Biochemist: A glutamate on a loop, just past a glycine, marks this mostly strand-built site on UPF0311 protein CI15_33070 from Pseudomonadota.

The target reads: MPDSVFETLPVPLKTIATQPLFVMRLDVKPIVVVGQTPGPFRRVGIVPSGTFAGERLSGTVLDGGSDWQTVRDDGSTTLDVRLLLKSDDDVTIAMSYRGVRHGPAELIERLERGQVIDPASYYFRIAPIFEAPAGRYEWLNRIIAVGTGHRFESGPVYSVFEVL

The starting 74-residue helical minibinder reads: GPEEAKEELEELIKKLPEDDQVFFELAAQFPQKAQDRGEELAESGEDPEEAEELLEFAEALYKFLIRQAKKILQ

Backbone model:
């Protein structure tokens, strides 16, 4: 008998598969701290620019993006990011993602100071969705993506994958 | 061609801050994969039209990355 209830599911429900979509870097200004509110502890990263490159689309990140972070009571951070992307062939694409970043407090403090940390030593994951006009990139409207990130001093780098 | 653009990008990457080098080295794998495949098809003669398209794509993407690296250096 199978040891996992997942083995009894229809094949499409047994696993999740992904393929690379693009890598992305964001330029982020120094974090702006709102501080403790009656709800979240709020921080905001302003994103004036960035670059992304992949097999099916490449381009730049337009000015005006932002990362609305919540620092939670357990020390974890959630991200709520909205970006506008401009493809190399001049198509504007909206990208929004939620994410979670956490790890041992000492490592997170070092990361926040811009120190070199092994990306494998902490958790940083995102779940992007896209909005694209009709045409070459309209398939982006019909996918969910996932990604891994690492925060460098100047901003994060992500590898982003399409969920199949 | 794509090899000349690749060499220019590699020289620019060496001048970038270490964090940016990581990104550009990762991003360069995409045009490199296209260049390798395009060169393979050109050598075999199997599909010369696709070979040309892949090599043109690789060169264009290398040049895009060159422009982005130059912006960072300025």

How is each swap in the binder judged?

Structural biologist: Structures and outcomes alike come from computed predictions of the interface, with nothing measured at the bench.

Biochemist: What does K33A do?

Structural biologist: It is predicted to impair binding. K33, on the binder's second helix, forms a salt bridge with that loop glutamate, the target's E55. Alanine leaves no reliable pose, plausibly because the charge pairing is gone. The starting design remains the current lead.

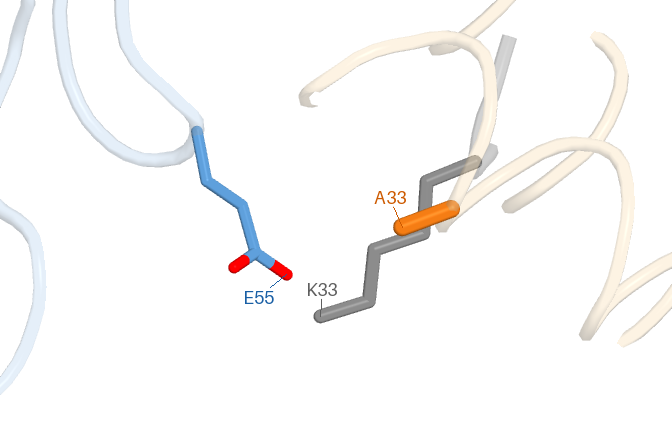
K33A beside target E55, with the old side chain gray, the new one orange and target residues blue. Throughout, dashed lines are the polar contacts of just the one model drawn; the discussion ignores those that don't recur across predictions.

Biochemist: And F64Y, on the third helix?

Structural biologist: That candidate is far inferior by the score. The binder's F64 rests against target T51, S58, G59, T60 and D88. Tyrosine adds only a hydroxyl, yet the binder's placement becomes uncertain. There may be no room or suitable partner for that polar group.

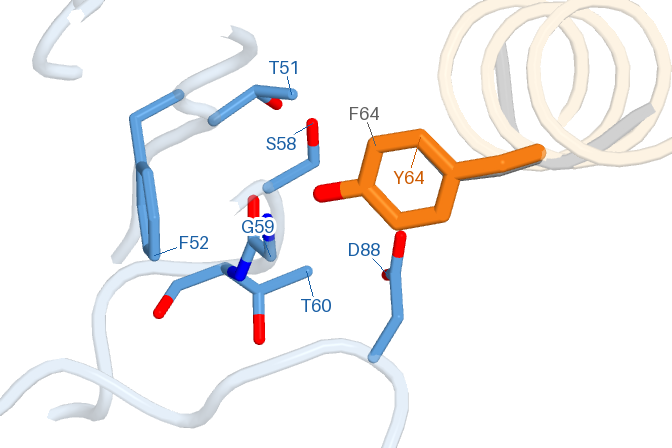
F64Y overlaid on the earlier pose, with target T51, F52, S58, G59, T60 and D88.

Biochemist: How does L61S fare?

Structural biologist: It is predicted to improve binding and becomes the current lead. On the third helix, L61 only grazes target G54 and S58, and serine makes no lasting contact. Elsewhere, binder F30 gains packing against target P20, while binder D19 loses a hydrogen bond to the backbone of target E153. A smaller side chain might let the helices settle differently, but the contacts give no clear explanation.

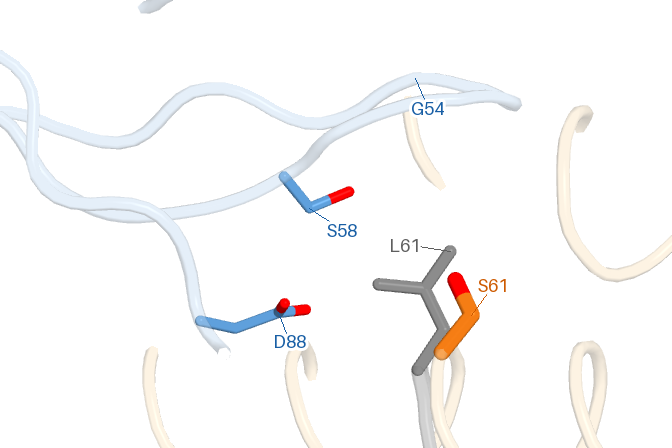
L61S near target G54, S58 and D88.

Biochemist: What about L26V, on the second helix?

Structural biologist: Predicted binding is essentially unchanged, so leucine stays. Both hydrophobic side chains lie against target V23. With valine, binder D19 regains its backbone hydrogen bond and binder F64 touches target T60. However, binder F30 loses target P20 and V23, and binder F57 loses target E55. These shifts may cancel out.

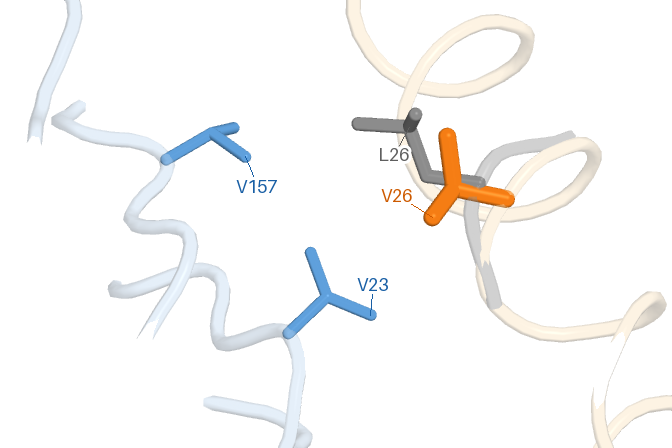
L26V with target V23 and V157.

Biochemist: Next door, what happens with A27V?

Structural biologist: The swap is predicted to impair binding severely. The binder's A27 just brushes target V23 and A53, and valine yields no dependable pose. I infer that the gap is too narrow for a branched side chain.

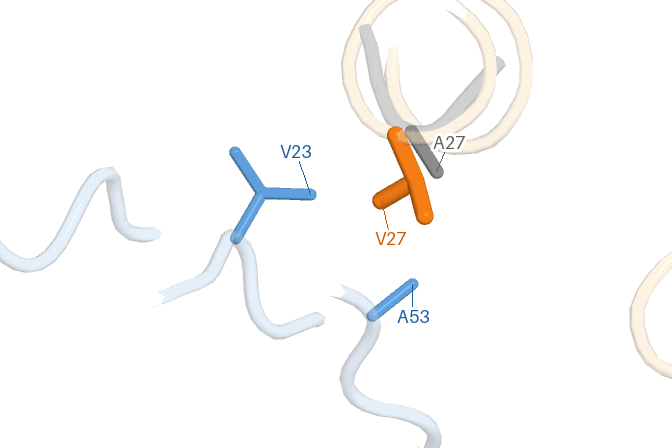
A27V overlaid on the earlier pose, with target V23 and A53.

Biochemist: How does F23Y compare?

Structural biologist: By the score, it is far inferior to the current lead. From the second helix, the binder's F23 spreads across target V23, M24, R25, T51 and V157, all on strands. The tyrosine version cannot be placed with confidence. Burying a hydroxyl means stripping away its water, a cost this patch probably cannot repay.

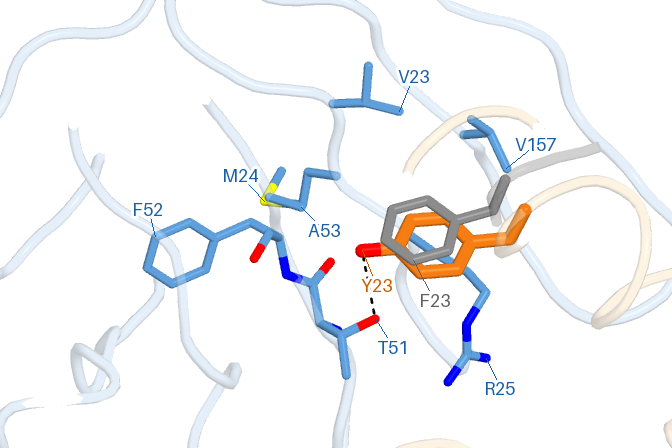
F23Y among target V23, M24, R25, T51, F52, A53 and V157.

Biochemist: And I72E, near the end of the third helix?

Structural biologist: It is predicted to impair binding greatly. Isoleucine leans on target R25. Glutamate forms a salt bridge with that arginine, but also comes close to the target's negatively charged D27. Repulsion and lost hydrophobic packing may outweigh the new pairing, so a charge has to be judged against all its neighbours.

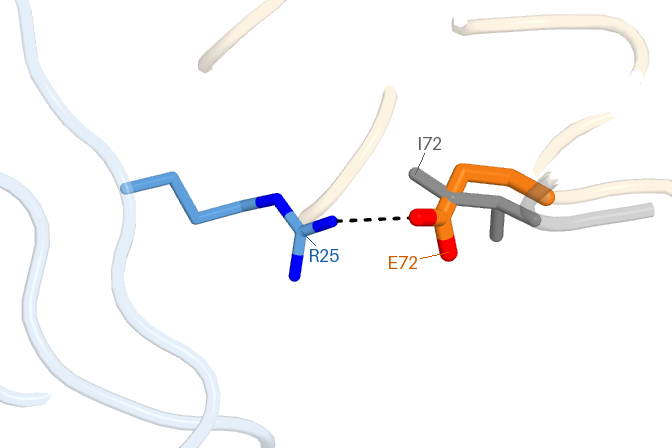
I72E beside target R25.

Biochemist: What does F30Y give?

Structural biologist: It comes out about level by the score and is not carried forward. The binder's F30, on the second helix, covers target P20, V23, A53, G54 and E55. Tyrosine keeps all of those but V23. The ring still lies over the loop, where its hydroxyl can perhaps reach water.

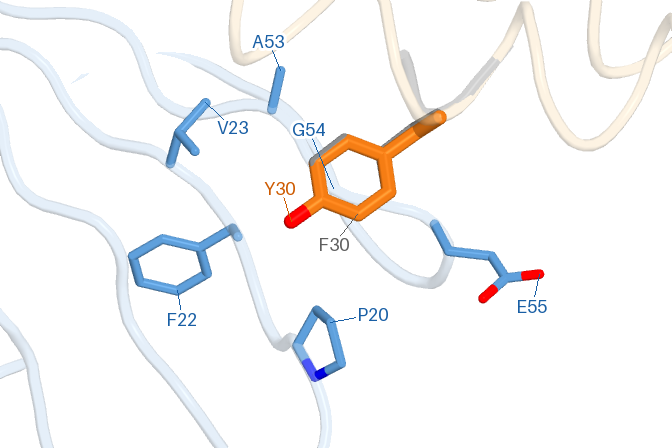
F30Y with target P20, F22, V23, A53, G54 and E55.

Biochemist: Where does I72W land?

Structural biologist: This candidate is far inferior by the score. Isoleucine's contact with target R25 gives way to an uncertain pose. Since glutamate also fares badly, the position seems to prefer a nonpolar side chain of moderate size.

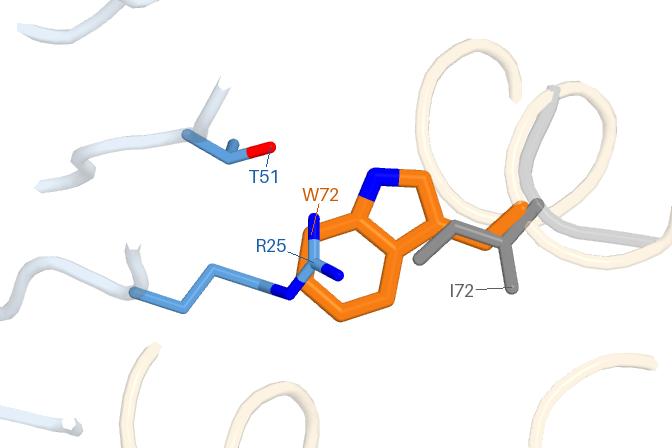
I72W overlaid on the earlier pose, with target R25 and T51.

Biochemist: And F64W?

Structural biologist: Tryptophan there is predicted to impair binding sharply. In the current lead, F64 fits against target T51, S58, G59 and D88, whereas the larger ring gives no trustworthy arrangement. Taken with tyrosine, that suggests little spare room.

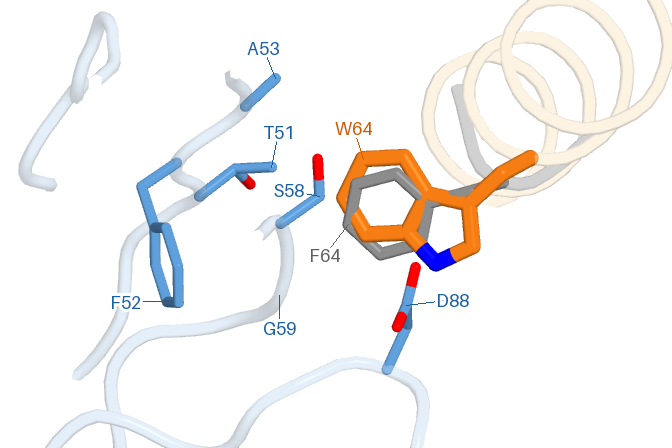
F64W near target T51, F52, A53, S58, G59 and D88.

Biochemist: What is the effect of L26R?

Structural biologist: The result is far inferior by the score. Leucine sits against target V23, and with arginine the binder has no settled position. Valine is tolerated, so the likely trouble is a long, charged side chain at a hydrophobic contact.

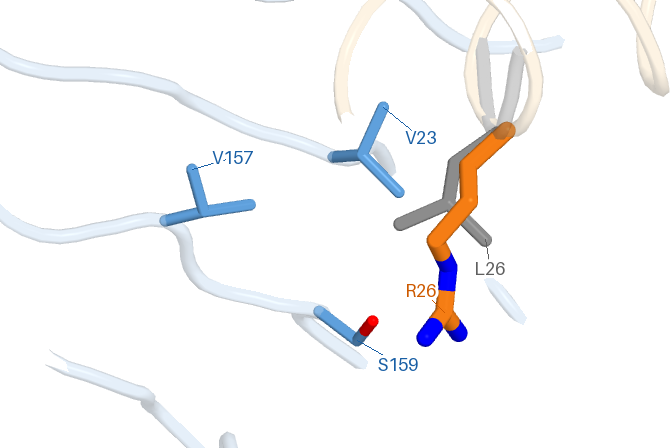
L26R overlaid on the earlier pose, with target V23, V157 and S159.

Biochemist: How about F30A?

Structural biologist: It is predicted to impair binding heavily. Alanine removes the ring that spans target P20, V23 and A53 through E55, and no convincing complex emerges. A methyl group presumably cannot cover that surface.

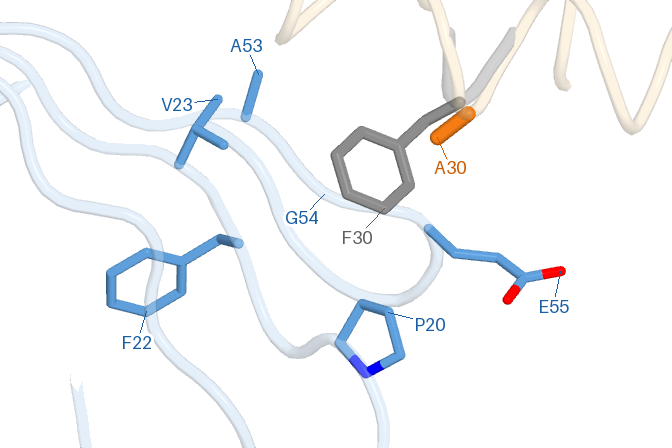
F30A overlaid on the earlier pose, with target P20, F22, V23 and A53 through E55.

Biochemist: And F30I?

Structural biologist: That is also far inferior by the score. Isoleucine offers hydrophobic bulk to the same patch, yet the pose is again unreliable. Shape may be the issue: target G54 has no side chain, and a flat ring can lie along its backbone more closely than a branched group can.

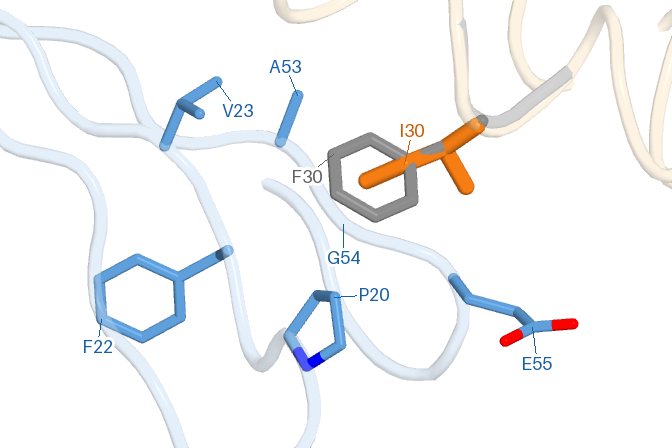
F30I overlaid on the earlier pose, with target P20, F22, V23 and A53 through E55.

Biochemist: What comes of F64L?

Structural biologist: Leucine is predicted to impair binding by a wide margin. The ring's contacts with target T51, S58, G59 and D88 give way to a doubtful placement. With tyrosine, tryptophan and leucine all disfavored, this patch appears to need phenylalanine's particular size and flat, nonpolar face.

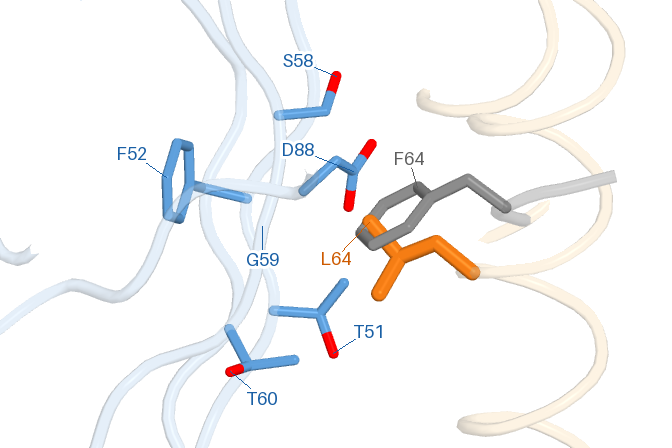
F64L with target T51, F52, S58, G59, T60 and D88.

Biochemist: How does F57R do, on the third helix?

Structural biologist: It is far superior by the score and becomes the current lead, with L61S retained. Phenylalanine merely rests against target E55, while arginine forms a salt bridge with it. Binder D20 also gains packing against target R25, and binder F30 against target F22. A positive partner probably suits the loop's carboxylate much better than a nonpolar ring does.

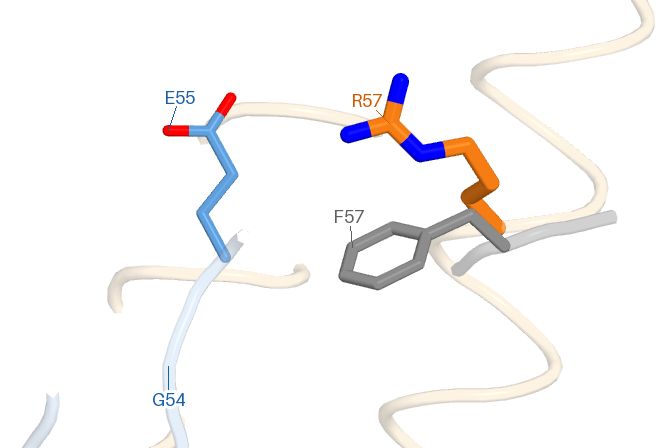
F57R beside target G54 and E55.

Biochemist: And F30M on that background?

Structural biologist: It is predicted to impair binding strongly, so phenylalanine stays. The ring now reaches target P20, F22, V23, A53, G54 and E55, but methionine keeps only A53 and G54. Packing is also lost between binder D20 and target R25, and between binder L26 and target V23. Only tyrosine stands in adequately here, which points to a need for an aromatic ring.

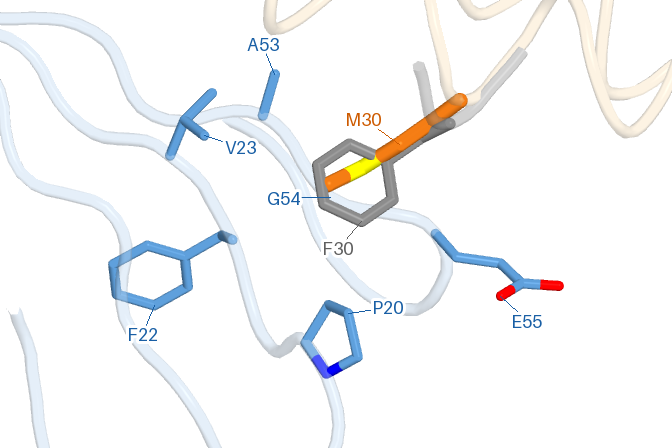
F30M with target P20, F22, V23, A53, G54 and E55.

Biochemist: Which candidate ranks highest overall?

Structural biologist: L61S/F57R, which is far superior to the start by the score and has a confidently predicted interface.

Its sequence is: GPEEAKEELEELIKKLPEDDQVFFELAAQFPQKAQDRGEELAESGEDPEEAEELLERAEASYKFLIRQAKKILQ

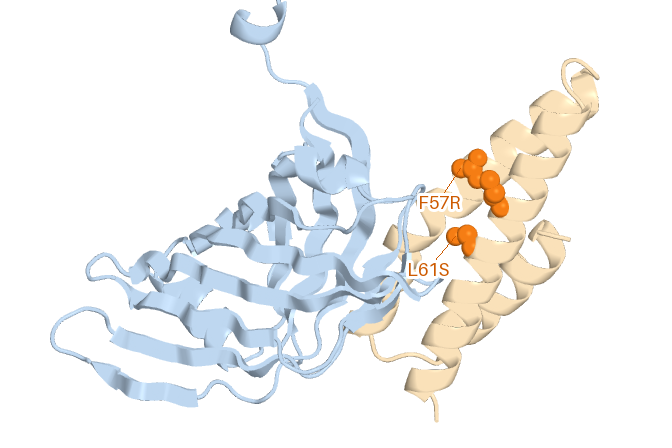
The whole L61S/F57R complex, with the target pale blue, the binder pale orange and the swapped side chains as orange spheres.

Biochemist: So what does this target want from a binder?

Structural biologist: The predictions favor three aromatic anchors on the binder. F23 lies on the target's strands around V23, R25 and T51, and F64 beside target S58 and G59. Phenylalanine or tyrosine at position 30 covers the target's G54 loop. They also favor positive charge near target E55, from binder R57 and, at least in the starting design, K33.

Around those anchors, the preferred binder residues are leucine or valine at 26, alanine at 27, serine over leucine at 61, and isoleucine at 72. Binder D20 pairs with target R25, binder D19 and V22 meet target F152, and binder Q68 meets target T51, though no swap tests these.

The predictions argue against adding a hydroxyl at binder position 23 or 64, resizing or removing the ring at 64, or losing the ring at 30. They also disfavor extra bulk at 27 or 72, arginine at 26, and glutamate at 72, even though that glutamate forms a salt bridge.